# A nanobody against GTP cyclohydrolase

The binder covers a patch of GTP cyclohydrolase from Lactobacillaceae where an acidic helix end runs into a loop beside a largely nonpolar stretch of strand. All structures and changes in binding described here come from computation, not from measurement.

Target sequence: MFESNHARYASYGTVAALPGEMIDAVWQIIDDDLQGLFPLANLLTFKLHNNQGQTTFEYVQTDDDQEVTLRAGFDTQFGYTPELPATVLAYDDGDSQIILLPSETAEH

Starting nanobody: QVQLQESGGGLVQAGGSLRLSCAASGNISGLNHMGWYRQAPGKEREFVAAILRSGIIIYADSVKGRFTISRDNAKNTVYLQMNSLKPEDTAVYYCASDKQEYWGQGTQVTVSS

Predicted complex (target, then binder):
């Protein structure tokens, strides 16, 4: 999942809520840091945290019972604001890949 | 090619500690990830901990707070300090690198009650 040779998009909600550099950072975390450590599901969850005025993306992995099996924090230099979404998702349908908000998952 | 060699396994009582080592050699300049995996009898291999080239450290939730991964870049060696060991930690521990392309031969850790 999440092979980088597929078409990649951001939802309207994501583009409205996140600066482009933060959207790019989610893809970089997937490609450079997560790929190859463990199998990736087709839906990836990232929580955004305030880390002393800067944004940390927390990748959260769950099992089939929705119990957390792993958390990984990825610190950034991007400024944190309370208007940022608490959670962003990455979804791979096997053909294309999208970053979207939890409120947008009904469209997929 | 990359060669990985684990050491430091053994028998220890519950509550005890062990330190595992993974020495890397060969064409290692391109390695991005080094990590520890374990496999208990009759179970699938599971992720334990990894250290990325960037210095990011990731733990499985079951070992967080008890295990510490570290790296000595001068020796091309990654360590797993295992504290507060439980019988559930009994497994063969494997070192792996670069999207699990390279694997060590494993070291047995046995935790008795």

Numbering is sequential along each chain. The target's helix supplies Asp32 and Asp33, its loop Gln35 to Phe38, and its strand Thr69 to Phe74. Every change is made in the binder, starting from the best design so far, the incumbent.

## The CDRs around the target's loop

Problem: The binder's Ala50, in CDR2, only grazes target Leu37. What does A50W do?

Solution: It is predicted to be severely damaging. The variant cannot be placed reliably on the target, probably because tryptophan is too large for this space.

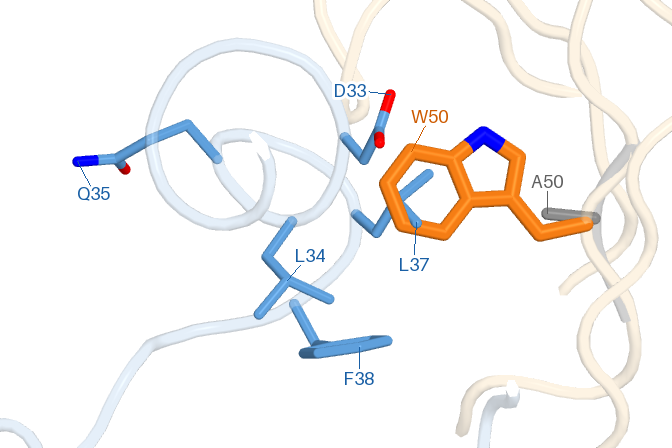
A50W near target Leu37 and Phe38, with the variant laid onto the earlier design's pose, the old side chain gray, the new one orange and the target's residues blue. These views use one predicted model apiece and draw its polar contacts as dashes; the discussion ignores those that don't recur across predictions.

Problem: In CDR3, the binder's Lys99 rests against target Gln35 and Gly36. How does A50V/K99N fare, pairing a change there with one beside Leu37?

Solution: The pair is expected to hurt badly. No dependable binding arrangement emerges, and neither change can be blamed individually.

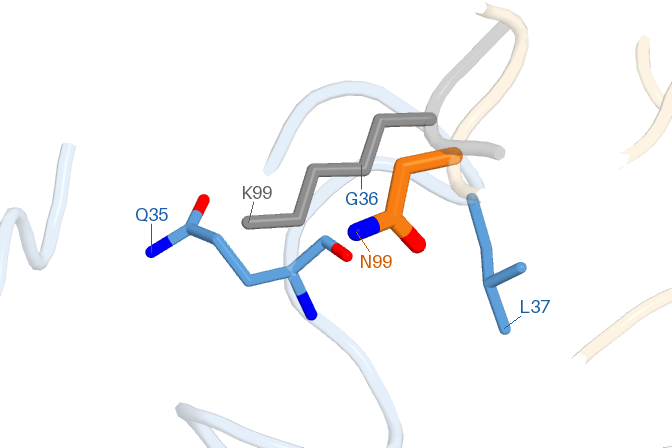
K99N beside target Gln35, Gly36 and Leu37.

Problem: The binder's Ile56 leans on target Phe74, while Ala50 skims Leu37. What follows from A50V/I56K?

Solution: This variant is predicted to be damaging. Its position on the target is uncertain, so contacts offer no explanation.

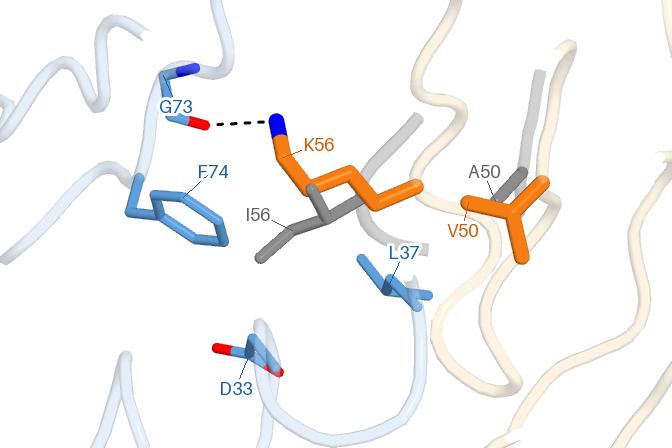
I56K and A50V with target Asp33, Leu37, Gly73 and Phe74.

Problem: The binder's His33 hydrogen-bonds to the backbone of target Asp32 and Asp33 and touches Leu37. Binder Leu52 meets target Asp33 and Leu37, and Lys99 lies along the target's loop. What about H33N/L52P/K99T?

Solution: Predicted binding suffers greatly, and the complex is poorly defined. All three CDRs change together, and proline may also distort the CDR2 backbone.

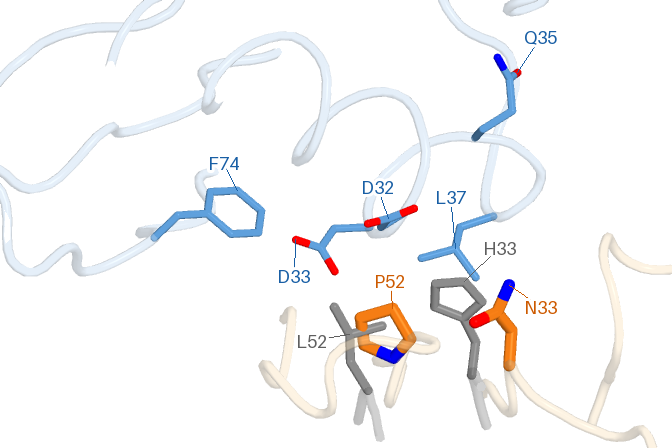
H33N and L52P near target Asp32, Asp33 and Leu37.

Problem: The binder's Tyr59 brushes target Leu70 and Arg71. What if it changes along with Lys99, beside Gln35 and Gly36, in Y59H/K99L?

Solution: Heavy damage is predicted, with no trustworthy placement. Leucine may be a poor neighbour for the loop's polar groups, though its effect is not isolated here.

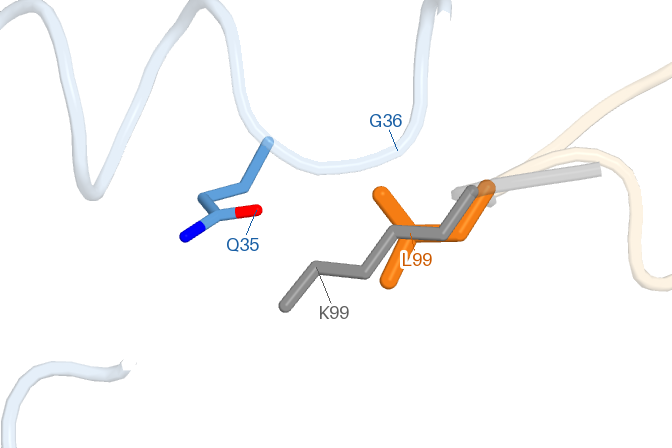
K99L beside target Gln35 and Gly36.

## CDR1 and the helix end

Problem: The binder's His33 bonds to the backbone at the target's helix end. How does another ring compare, in H33Y?

Solution: Tyrosine is expected to hurt. The binding arrangement becomes uncertain; the larger ring plausibly cannot reproduce histidine's hydrogen bonds.

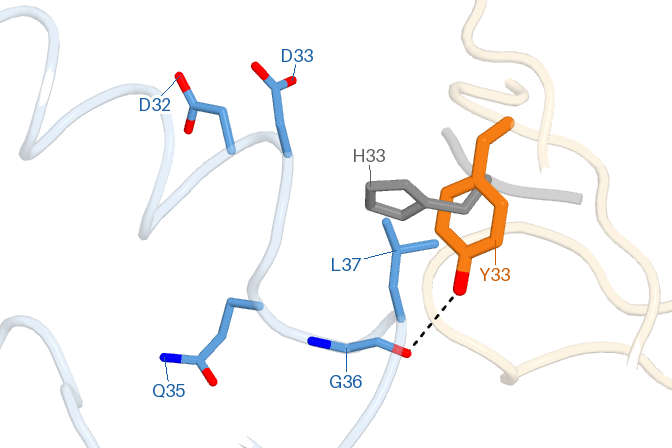
H33Y near target Asp32, Asp33 and Leu37.

Problem: The binder's Asn32 bonds to the backbone of target Asp32, next to His33, and Lys99 touches Gln35 and Gly36. What does N32T/H33K/K99N bring?

Solution: It is predicted to be advantageous and becomes the incumbent. Binder Lys33 hydrogen-bonds to the backbone of target Asp32 and Gln35 and lies against Asp33 and Leu37. Binder Thr32 makes no lasting contact, and Asn99 retains only Gly36. Lysine plausibly suits a helix end, where free carbonyls and acidic side chains welcome a positive charge, but the three changes share the credit.

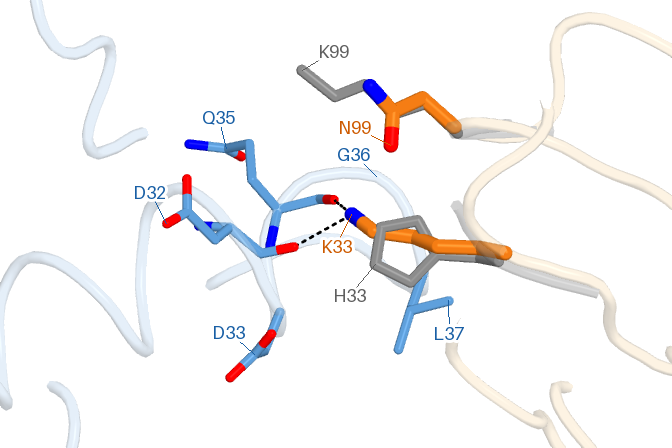
H33K and K99N with target Asp32, Asp33, Gln35, Gly36 and Leu37.

Problem: Binder Lys33 now bridges helix and loop, Leu52 touches target Asp33, and Tyr59 skims the strand. What happens with K33G/L52M/Y59V?

Solution: The combination is expected to hurt severely and yields no reliable complex. Glycine cannot replace lysine's side-chain bonds, which may be part of the cause.

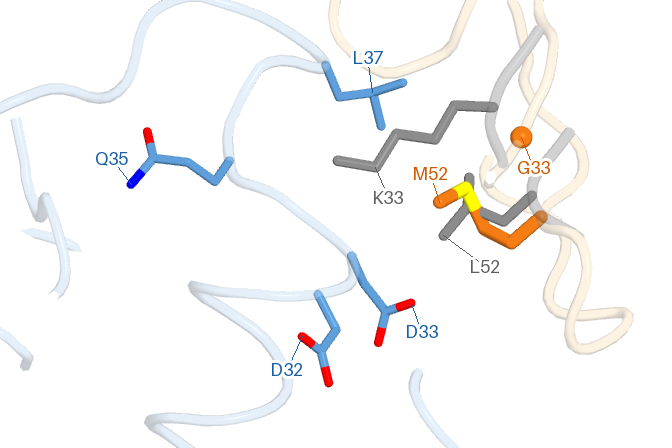
K33G and L52M near target Asp32, Asp33, Gln35 and Leu37.

Problem: Binder Lys33 holds the backbone of target Asp32 and Gln35, and Asn99 sits against Gly36. What does K33Y/N99R do?

Solution: A large loss is predicted, and the placement is unresolved. Tyrosine has already fared poorly at binder position 33, and arginine in CDR3 apparently cannot compensate.

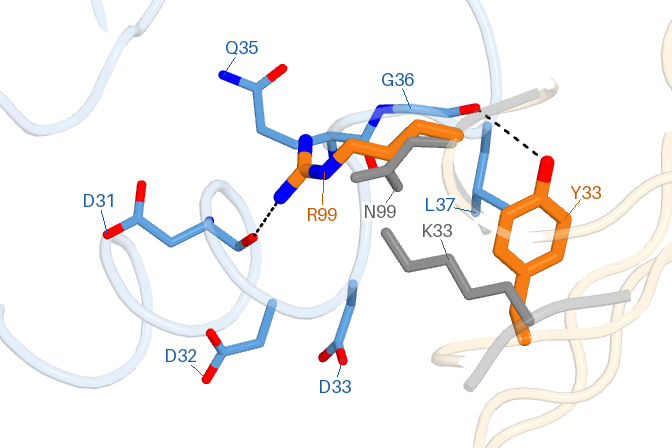
K33Y and N99R along target Asp31 to Asp33 and Gln35 to Leu37.

Problem: K33F/L52K/N99R alters those same two binder positions, plus Leu52, which touches target Asp33. How does it compare?

Solution: It is predicted to be highly damaging, with no settled arrangement. Phenylalanine's ring cannot donate a conventional hydrogen bond, and positive charges added nearby seem to be no substitute.

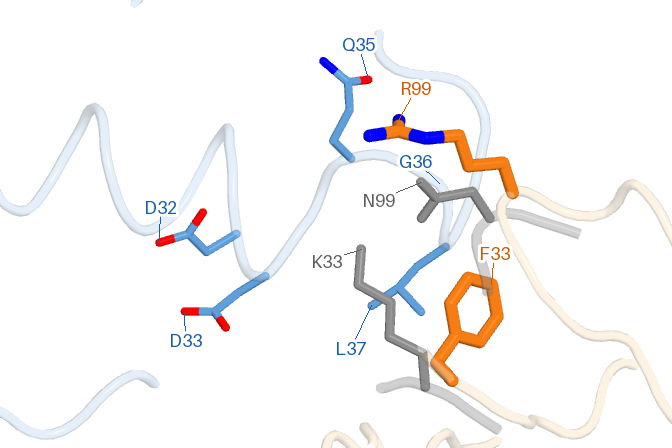
K33F and N99R near target Asp32, Asp33, Gln35 and Gly36.

## CDR2 and the strand

Problem: The binder's Ile56 makes a nonpolar contact with target Phe74. What is the effect of I56D?

Solution: It is expected to hurt. Binder Asp56 no longer rests on Phe74 and sits close to target Asp33, where the like charges probably repel.

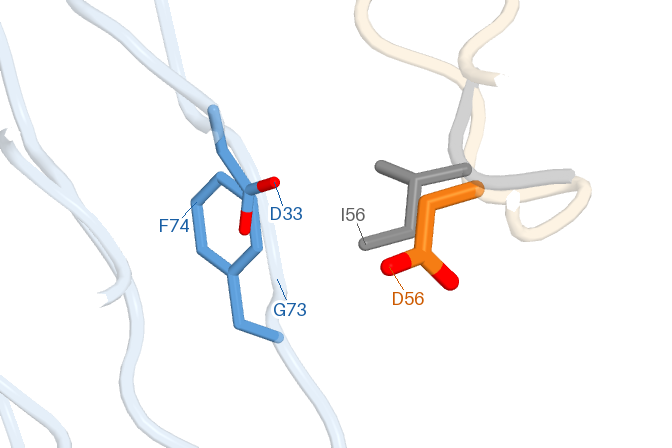
I56D with target Asp33, Gly73 and Phe74.

Problem: What of I56K/Y59V, which replaces both that isoleucine and the binder tyrosine brushing target Leu70 and Arg71?

Solution: The pair is predicted to be tolerated, with no clear gain, so the incumbent stays. Binder Lys56 keeps the Phe74 contact and bonds to the backbone of target Gly73. Binder Val59 grazes only Leu70, which framework Asp61 now also touches. A gain at one position may offset a loss at the other.

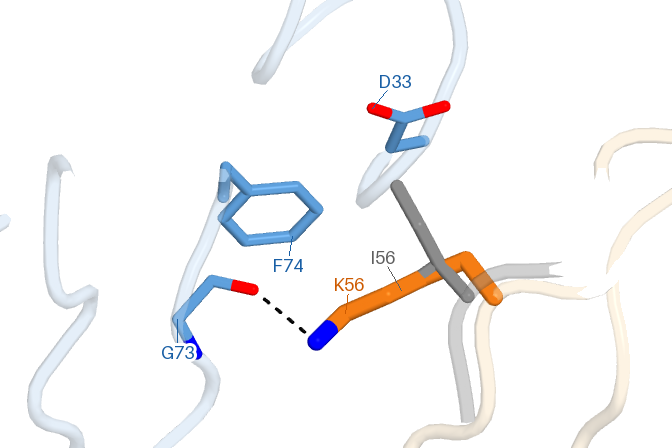
I56K with target Asp33, Gly73 and Phe74.

## The loop at Gly36 and Leu37

Problem: In the incumbent, binder Ala50 rests against target Leu37, which Lys33 also touches while bonding to the nearby backbone. How does K33T/A50V fare?

Solution: It is expected to hurt greatly, and the model cannot place it with confidence. Threonine may be too short to reach lysine's partners.

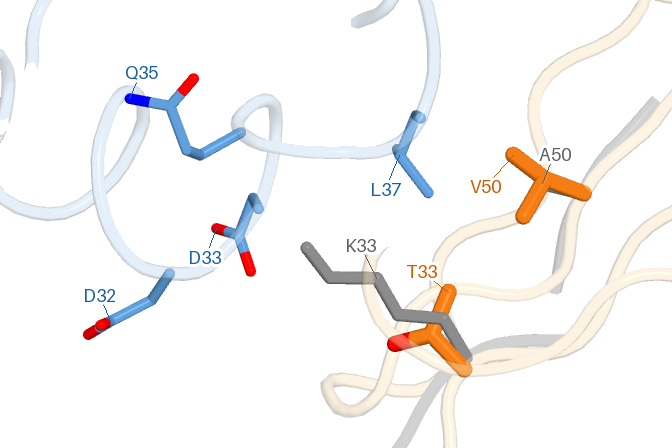
K33T and A50V near target Asp32, Asp33, Gln35 and Leu37.

Problem: K33F/N99K replaces the binder's backbone-bonding Lys33 and restores lysine where Asn99 meets target Gly36. What results?

Solution: Severe damage is predicted. Binder Phe33 touches Gly36 and Leu37 but forms no hydrogen bonds, while Lys99 keeps the Gly36 contact. Target Leu37 gains binder Leu52 as a neighbour and loses Ala50. Nonpolar contact appears unable to replace the bonds at the helix end.

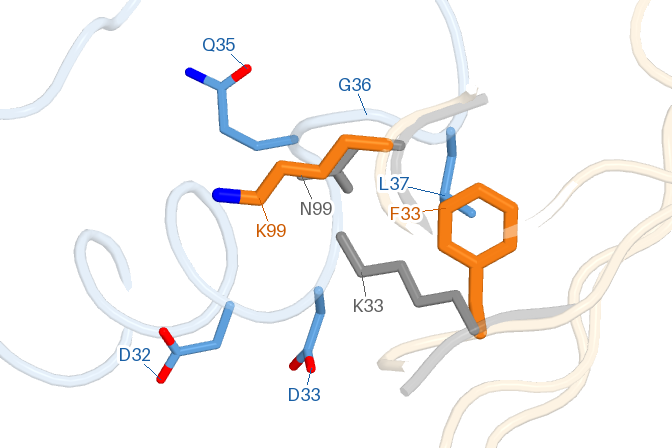
K33F and N99K with target Asp32, Asp33, Gln35, Gly36 and Leu37.

Problem: The binder's Asn99 touches only target Gly36. What does N99L do on its own?

Solution: Leucine is predicted to be damaging. It still touches Gly36, so the contacts do not explain the loss. Perhaps exposed backbone offers a nonpolar side chain too little.

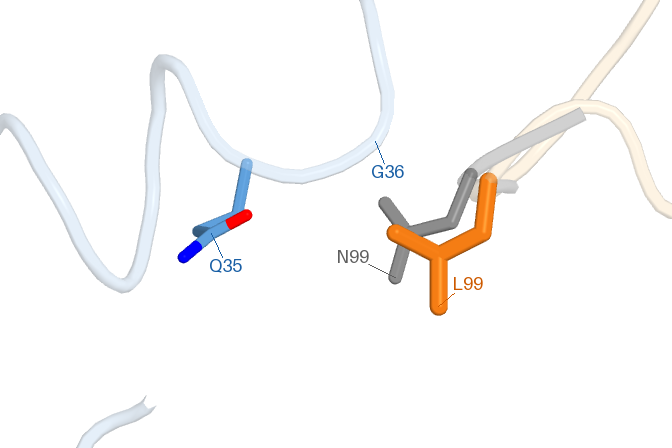
N99L beside target Gln35 and Gly36.

## From Leu37 across to Phe74

Problem: The binder's Met34 has no lasting contact with the target, while Ala50 meets Leu37. What comes of M34V/A50V?

Solution: The pair is expected to help and becomes the incumbent. Binder Val50 lies against Leu37, perhaps filling the space more snugly, and Val34 stays out of contact. Earlier variants with Val50 did poorly, so its value may depend on the accompanying residues, such as Lys33 or Val34. Neither change is tested alone.

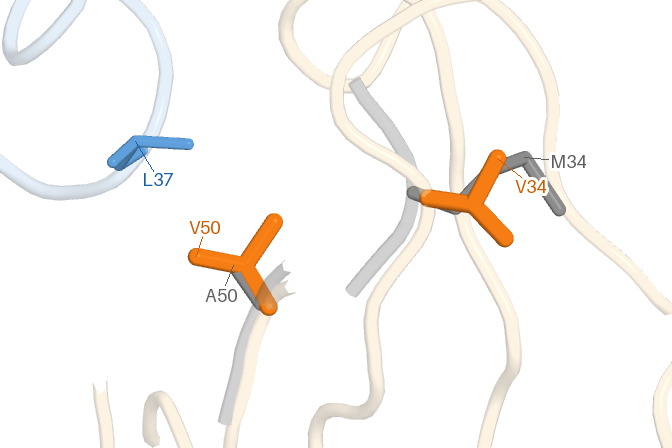
A50V and M34V with target Leu37.

Problem: Binder Gln100 hydrogen-bonds to the backbone of target Gly36 and Leu37, Lys33 holds the helix end, and Tyr59 grazes Leu70. What does K33A/Y59W/Q100V do?

Solution: It is predicted to be very damaging and gives no dependable complex. Neither alanine nor valine can make the lost side-chain hydrogen bonds, a likely cause, although tryptophan may contribute.

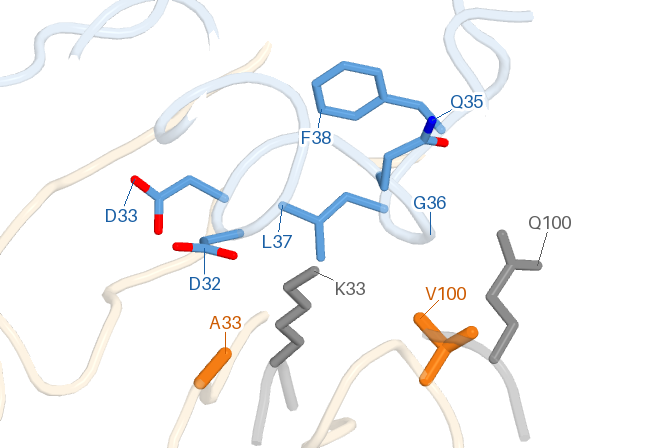
K33A and Q100V near target Asp32, Asp33 and Gln35 to Phe38.

Problem: Binder Ile56 still leans on target Phe74. How does I56K fare alone in this incumbent?

Solution: It is predicted to be advantageous and is kept. Binder Lys56 retains Phe74 and bonds to the backbone of Gly73. In the binder's framework, Tyr37 gains contact with target Leu37, while Asp61 touches Leu70 and bonds to the Arg71 backbone. Lysine's carbon chain probably stands in for isoleucine while its tip adds a polar contact. Its earlier appearances involved other changes and other backgrounds, which may have masked the benefit.

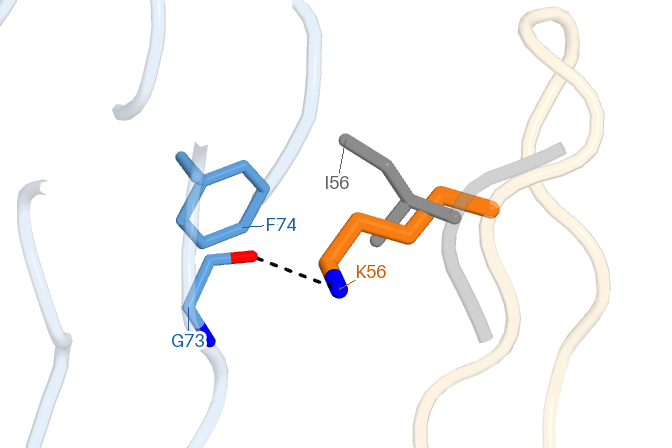
I56K with target Gly73 and Phe74.

## The assembled interface

The best design carries N32T/H33K/M34V/A50V/I56K/K99N. It is predicted to bind far better than the start, with a confidently modelled interface.

Final nanobody: QVQLQESGGGLVQAGGSLRLSCAASGNISGLTKVGWYRQAPGKEREFVAVILRSGKIIYADSVKGRFTISRDNAKNTVYLQMNSLKPEDTAVYYCASDNQEYWGQGTQVTVSS

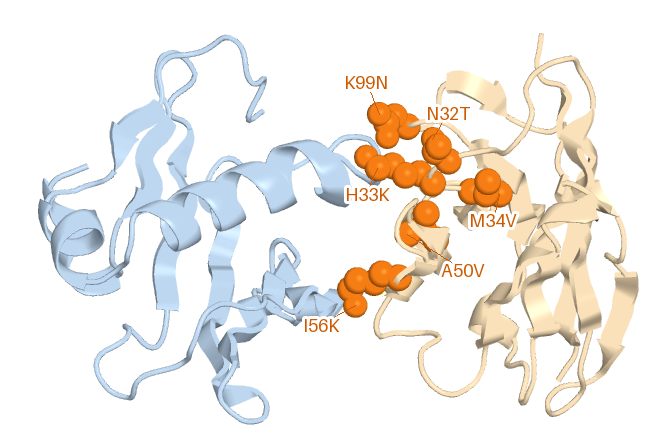
The whole final complex, with the target pale blue, the binder pale orange and the side chains that differ from the start as orange spheres.

The predictions favor a binder that hydrogen-bonds to the target's exposed backbone while covering its nonpolar side chains. Lysine at binder position 33 reaches the backbone of target Asp32 and Gln35, and lysine at 56 reaches Gly73 while resting on Phe74. Binder Gln100 and Tyr37 bond to the loop's backbone, and asparagine at 99 is preferred to leucine beside Gly36.

Modest nonpolar side chains, binder Val50 and Leu52, cover target Leu37. Binder Phe47 meets target Phe38 and Leu70, and Ile58 meets Leu70 and Ala72. Along the strand, binder Asp61 pairs with the Thr69 backbone and forms a salt bridge with Arg71, whose backbone also bonds to binder Lys64. Of these, positions 47, 58, 61 and 64 are never varied, so their preferences are untested.

The predictions argue against tryptophan at binder position 50, a negative charge at 56 and tyrosine at 33. Every variant that gives up Lys33 also fares much worse, though always alongside other changes.